Designing a minibinder for a 4'-phosphopantetheinyl transferase domain protein

The target is a 4'-phosphopantetheinyl transferase N-terminal domain-containing protein from Micrococcales.

Target sequence: MTVEVWWSTLAAADHELTALLDDTERARLDSFDRPADRGRSLVGAALLRLAVAAHLGVGAAEVVLDRTCAECGRPHGAPRVLGAGDRRPGVSVAHSGVLVVVALDPHGPVGVDVQRASDLPDPGAVGDWVRREAAVKARTWTDLGGASPAALVTSDLRPPVGGYAAALTTVGERTVRHVDRTEGLRSARGR

Starting binder sequence: MKEFKNAEEAKKFVEENNLKVEPFGFKIAFLDKDGKVVGVFIYNDEDYDEELEDDIAEQLNLR

A model of the two together, with the target as the first chain:
């Protein structure tokens, strides 16, 4: 069973990517004061849509996402793919510094995290940090999907840029397939 | 579409054409009234600094 891990960077942020987003995601871009936060959000949403689109065989703008926050009901929560029936993948998005990562698991819930070590009070703890965060994200979805927490497997990922740690949590073992989009996300709807 | 690496030149272009400025980190897009991208400021990724980039984006929005 294969999980896909898609990588991009803040450098891929480009106005043309806004055409891939839904109205909620575009409105969220306006809520950020810092340009880099807008860029990470834009690339994260676009990369997620491209990964799901490739999996479902649809256009990135046709992907339907639910971002409703479980705590407050506002659309800033973790994304869930809607529709797709039995083909609905588990997804997870993270970004830190210049890196953006998406995990897509056709077989169940998934969590991914990436963290620039220098952003932590203790940079030496970055590995434990990302493993914990990835596991929390996957556990949130397993509680909704009925999978046992004891089946969760956390693996280290090798980020494409030094100074970061990353981790992936899946239900059971997976073969990891890396998809590199660090050169950019152009109107690269792969159809 | 025009590409800028000099903030002074980009600011002049934005002001002369009354453009909207949309910053995204490494790139700052300049849009006309129809929402078409007519220019871009590209921050050199070797010198990228999120706080310096914020200052550049502010300069491009101010006179």
């Amino acid at each position: 069973m294969t999980v896909e891990v898609w990588w991009s960077t803040l450098a891929a942020a480009d106005h043309e990517l806004t055409a891939l987003l839904d109205d909620t995601e575009r409105a969220r871009l306006d809520s950020f004061d810092r340009p880099a936060d807008r860029g990470r959000s834009l690339v994260g949403a676009a990369l997620l849509r491209l990964a799901v689109a490739a999996h479902l065989g649809v256009g990135a703008a046709e992907v339907v996402l639910d971002r409703t926050c479980a705590e407050c009901g506002r659309p800033h929560g973790a994304p869930r793919v809607l529709g797709a029936g039995d083909r609905r993948p588990g997804v997870s998005v993270a970004h830190s510094g210049v890196l953006v990562v998406v995990a897509l698991d056709p077989h169940g819930p998934v969590g991914v995290d990436v963290q620039r070590a220098s952003d932590l009070p203790d940079p030496g703890a970055v590995g434990d940090w990302v493993r914990r965060e990835a596991a929390v994200k996957a556990r949130t979805w397993t509680d909704l999907g009925g999978a046992s927490p004891a089946a969760l497997v956390t693996s280290d990922l090798r980020p494409p840029v030094g100074g970061y740690a990353a981790a992936l949590t899946t239900v059971g073992e997976r073969t990891v397939r890396h998809v590199d989009r660090t050169e950019g996300l152009r109107s690269a709807r792969g159809r | 579409m025009k590409e800028f690496k000099n903030a002074e030149e980009a600011k002049k272009f934005v002001e002369e054409n009354n453009l909207k400025v949309e910053p995204f980190g490494f790139k700052i897009a300049f849009l006309d009234k129809d929402g078409k991208v007519v220019g871009v400021f590209i921050y050199n990724d070797e010198d990228y600094d999120e706080e310096l980039e914020d200052d550049i984006a502010e300069q491009l929005n101010l006179r």

All structures and outcomes here are computed rather than measured, with each design judged at its predicted interface.

Trial 1. The binder substitutions F26V and E50S alter a loop and the second helix. The starting design, our first reference, has no reliable placement on the target, so neither old residue has known partners. Predicted binding is reduced. The variant's placement is just as uncertain, leaving no contacts to explain the drop.

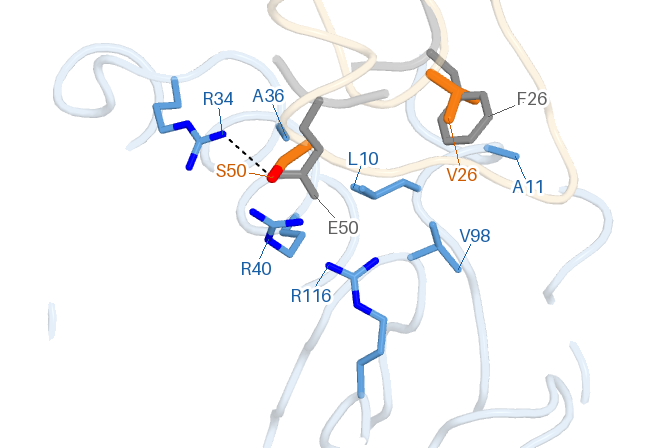
F26V and E50S near target L10, A11, R34 and V98, with old side chains gray, new ones orange and target residues blue. Here and below, any dashes link polar atoms that lie close in one sampled model; the text counts only contacts that most of the models share.

Trial 2. P23V, in the binder's second strand, is paired with E50A, again with no known contacts to start from. The pair reduces predicted binding. No trustworthy pose emerges, so the cause stays open.

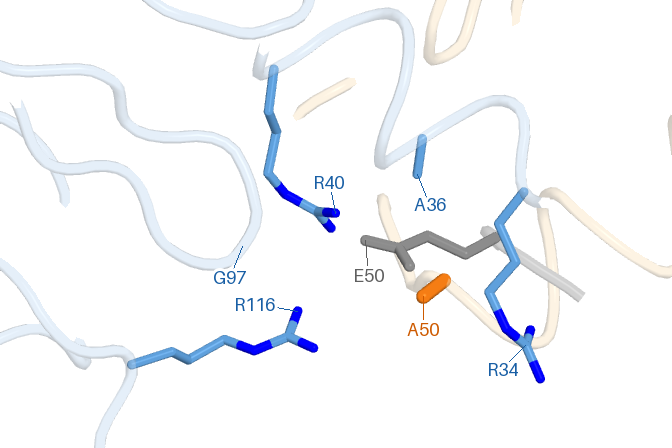
E50A near target R34, A36 and R116.

Trial 3. V40R puts a positive charge on the binder's fourth strand and E46D shortens an acidic loop residue, both at positions with no established partners. Predicted binding is improved, and this variant becomes the reference. Binder R40 forms salt bridges with target D14 and E16, despite the like charge of target R186 nearby, while D46 makes no lasting contact. Charge pairing is a plausible reason, though the substitutions are not tested separately here.

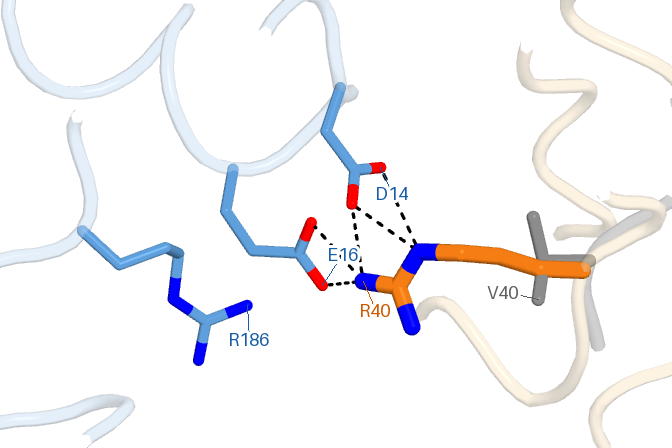
V40R with target D14, E16 and R186.

Trial 4. Next come F26Y and K27W. Binder F26 rests against target L10, A11 and V98, while K27 lies against target D14 and hydrogen-bonds to the backbone of A11. Predicted binding is greatly reduced, and the pose becomes uncertain. A hydroxyl may suit that hydrophobic patch poorly, or tryptophan may be too bulky to replace the flexible lysine.

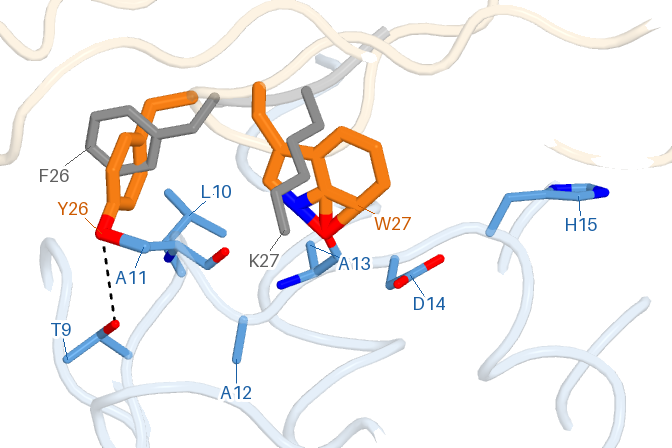
F26Y and K27W beside target L10, A11 and D14.

Trial 5. E22T and D54N each remove a negative charge from the binder. E22, in the second strand, touches and hydrogen-bonds to target H15, and D54, in the second helix, forms a salt bridge with target R34. The result is a large reduction in predicted binding, with no dependable placement. Neutral asparagine cannot keep the salt bridge, but the shorter threonine could also be responsible.

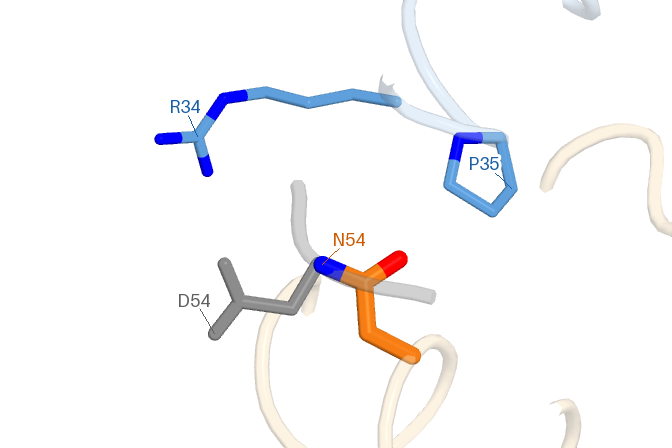
D54N near target R34 and P35, with the variant overlaid on the reference pose.

Trial 6. F24Y adds a hydroxyl to a binder loop residue nestled among target A13, D14, H15, R38, G39 and L42. A57L enlarges a second-helix residue that has no regular partner. Predicted binding is greatly improved, and both carry forward. Y24 keeps most of the ring's contacts and hydrogen-bonds to target H15, while L57 reaches target P35. Elsewhere, binder L31 meets target H15 and binder D47 gains target V98 and R116, though binder E22 loses its hydrogen bond to H15 and E50 its salt bridge to R116. The new hydrogen bond and added hydrophobic contact may both help.

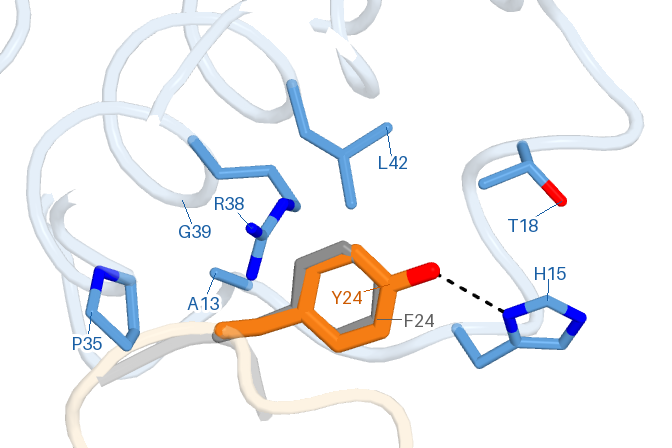
F24Y among target A13, H15, R38 and L42.

Trial 7. F30L changes a residue in the binder's third strand that has no stable contact with the target. Predicted binding is sharply reduced. L30 makes none either, but binder D47 loses its hold on target V98 and Y164. Perhaps the phenylalanine supports the fold that positions the D47 loop.

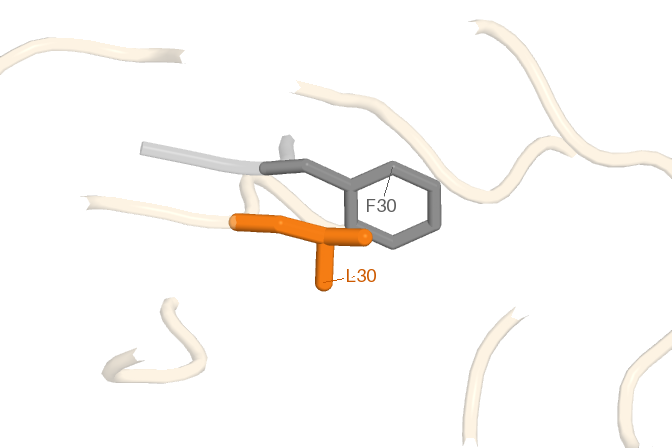
F30L, with no target residue close enough to draw.

Trial 8. A7P, in the binder's first helix, comes with N44D in a loop. Neither old residue engages the target. Predicted binding is essentially unchanged, so the reference stays. The new residues also stay off the interface, which probably explains the tolerance, although binder P23 picks up target R38 and K27 bonds to the backbone of target A13.

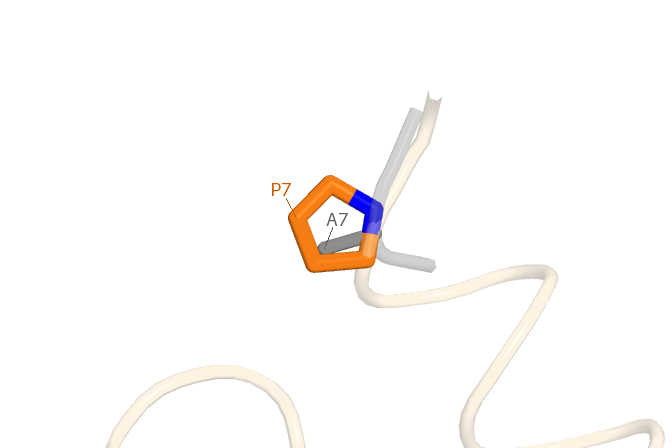
A7P, with no target residue in range.

Trial 9. E50D and E53W alter the binder's second helix. Both glutamates form salt bridges with target R34, and E53 also lies against target P35 and A36, hydrogen-bonding to the A36 backbone. Predicted binding is strongly reduced, and no convincing pose remains. Shortening one acid and replacing the other with a bulky ring likely disrupts the pairing with R34.

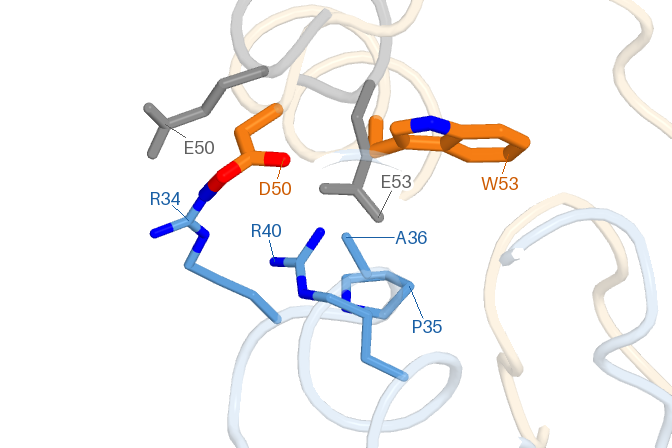
E50D and E53W near target R34, P35 and A36.

Trial 10. R40L replaces the binder arginine that forms a salt bridge with target D14. On its own, this substitution reduces predicted binding. Leucine finds no lasting partner, and binder Y24 and D47 lose contact with target A13 and Y164, respectively. The result supports a role for positive charge facing this acidic patch.

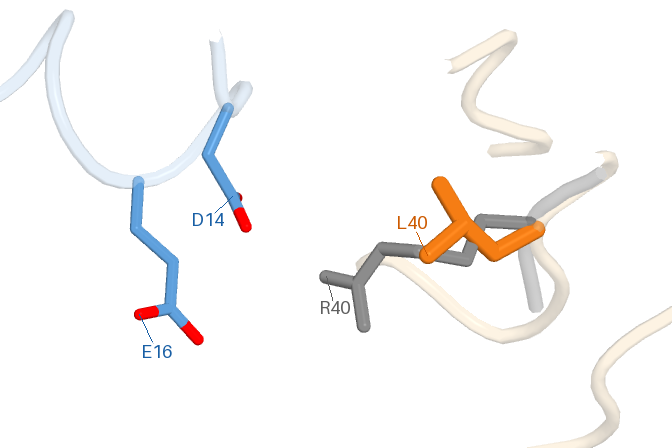
R40L opposite target D14 and E16.

Trial 11. Y24R is combined with D46E. Binder Y24 hydrogen-bonds to target H15 and touches A13, D14, R38 and L42, whereas D46 only grazes target V98. Predicted binding is much reduced, and the placement turns unreliable. Losing the ring and bringing a positive charge near target R38 is the likelier cause, though D46E may contribute.

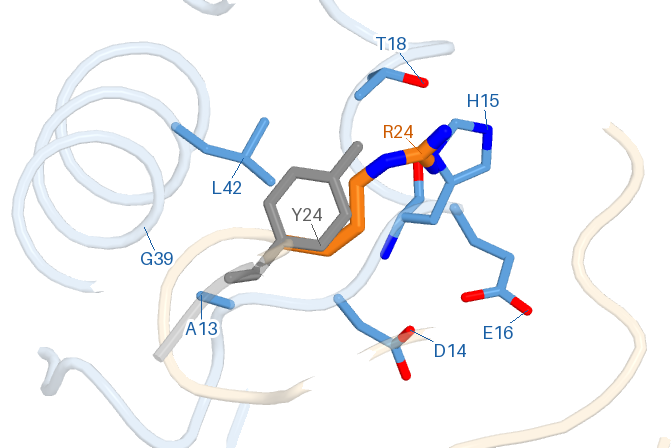
Y24R near target A13, D14, H15 and L42, with the variant overlaid on the reference pose.

Trial 12. E53Q keeps the length but removes the charge of the binder glutamate that pairs with target R34 and contacts P35 and A36. The reduction in predicted binding is large. Q53 retains only target P35, and binder D47 loses target V98, R116 and Y164, even as binder E50 gains target A36 and R40. The charge at position 53 appears to help hold the wider interface in place.

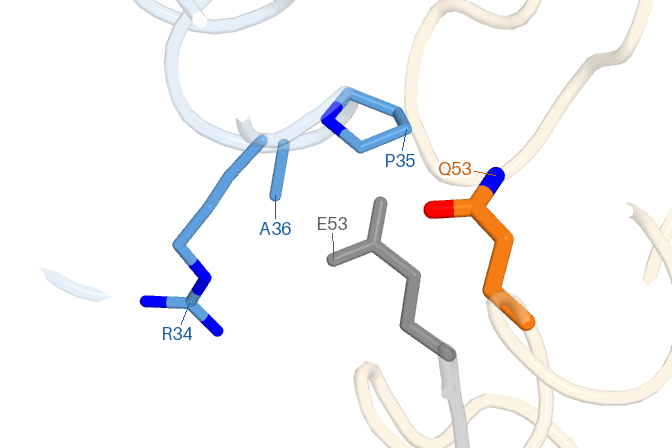
E53Q with target R34, P35 and A36.

Trial 13. E53D keeps the charge but shortens that same side chain, which spans target R34, P35 and A36. Predicted binding is greatly reduced. D53 preserves the P35 and A36 contacts, including the hydrogen bond, but not the R34 salt bridge. Binder F26 and D47 also lose target V98. Alongside E53Q, this suggests the position needs both charge and reach.

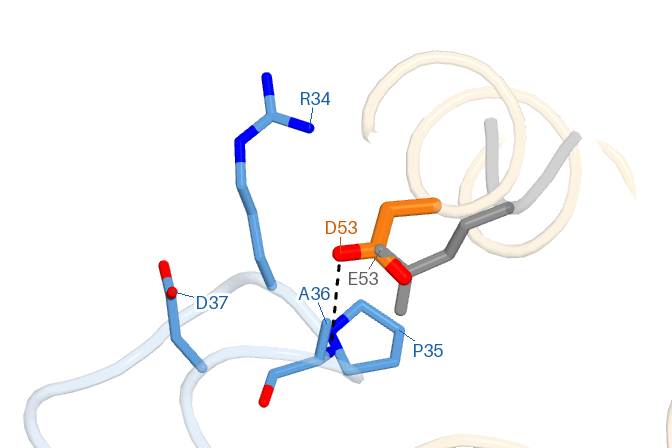
E53D with target R34, P35 and A36.

Trial 14. D45N neutralizes a binder loop residue with no consistent target contact. Predicted binding is improved, making this the new reference. N45 does not engage the target either, and the only gain is binder V37 meeting target E16. The contacts do not readily explain the benefit, though less repulsion within this acidic loop might.

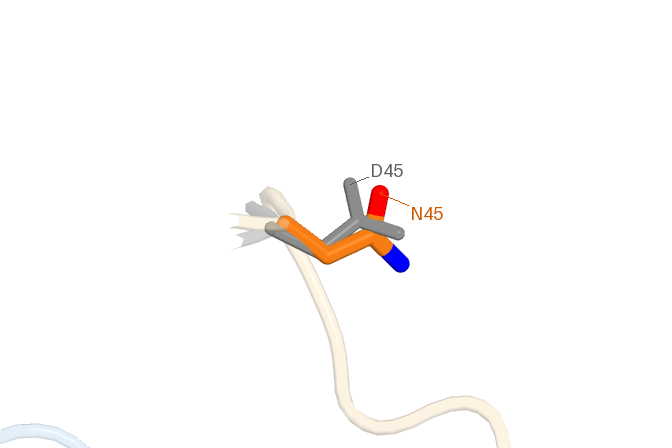
D45N, with no target residue near enough to show.

Trial 15. Y24L and F26I swap the binder's neighboring rings for aliphatic side chains. Y24 touches target A13, H15, R38 and L42, and F26 covers target L10, A11 and V98. Together they reduce predicted binding substantially. L24 loses A13 and H15, hydrogen bond included, while gaining target D14, and I26 no longer reaches V98. The smaller side chains probably fill these surfaces less well.

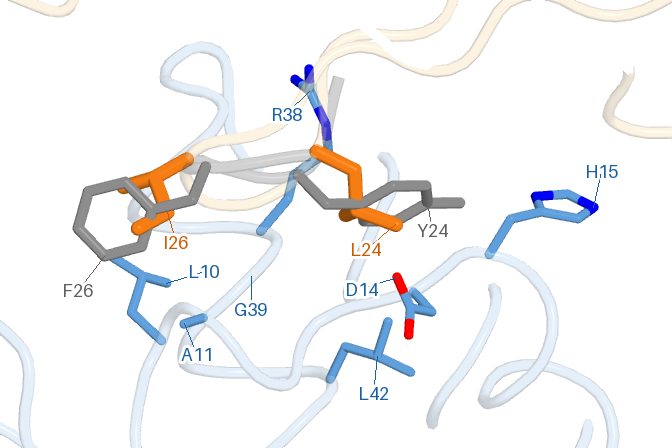
Y24L and F26I near target L10, A11, H15, R38 and L42.

Trial 16. A29P alters a third-strand binder residue that touches target H15, and L57F enlarges the leucine resting on target P35. Predicted binding is heavily reduced, with no credible pose. Proline lacks the backbone NH used in strand pairing and may distort the sheet, or phenylalanine may crowd P35.

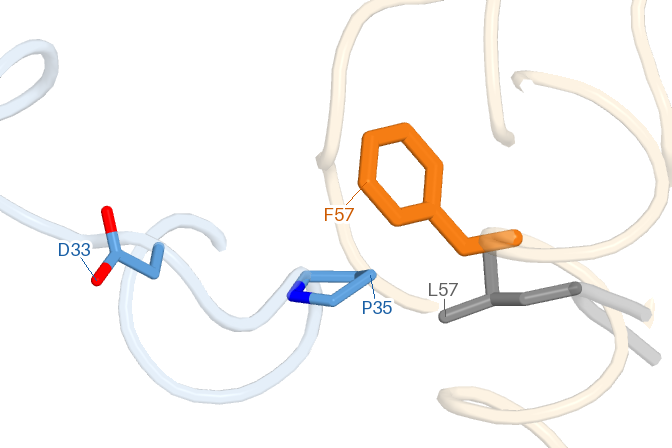
L57F near target D33 and P35.

Trial 17. Y24F removes the binder hydroxyl bonded to target H15, and F26P replaces the ring lying over target L10, A11 and V98. Predicted binding is reduced by a wide margin. F24 still fills its site but lacks the hydrogen bond, and P26 falls short of V98. Binder D47 loses target Y164, and binder Y48 its hydrogen bond to target R34. Either substitution could be responsible, with proline possibly reshaping the loop.

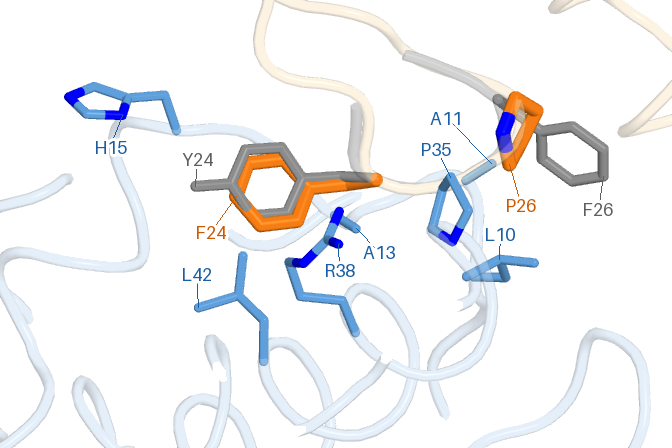
Y24F and F26P near target L10, A11, H15, R38 and L42.

The best design comes from trial 14 and carries F24Y, V40R, D45N, E46D and A57L. Its predicted binding is greatly improved over the start, and its modelled interface is confident.

Final binder sequence: MKEFKNAEEAKKFVEENNLKVEPYGFKIAFLDKDGKVVGRFIYNNDDYDEELEDDILEQLNLR

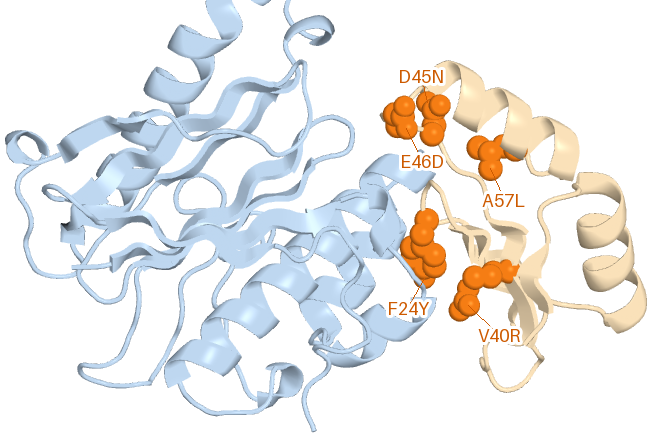
The final complex, with the target pale blue, the binder pale orange and side chains that differ from the start as orange spheres.

For this target, the predictions favor aromatic binder residues at positions 24 and 26: tyrosine between target H15, R38 and L42, and phenylalanine over target L10, A11 and V98. The evidence for both comes from paired substitutions. They also favor matched charges, with binder K27 and R40 facing the target's D14 and E16 patch, and binder E50, E53 and D54 around target R34. Position 53 has the clearest requirement, a full-length glutamate. Binder L57 adds contact with target P35, while D47 and Y48 engage the target's V98 and R116 region, with D47 also bonding to target Y164.

Away from the interface, the predictions favor keeping binder F30 and using asparagine at position 45. They argue against neutralizing or shortening E53 and against a hydrophobic residue at binder position 40. More tentatively, they warn against giving up the rings at 24 and 26 or putting proline at 26 or 29.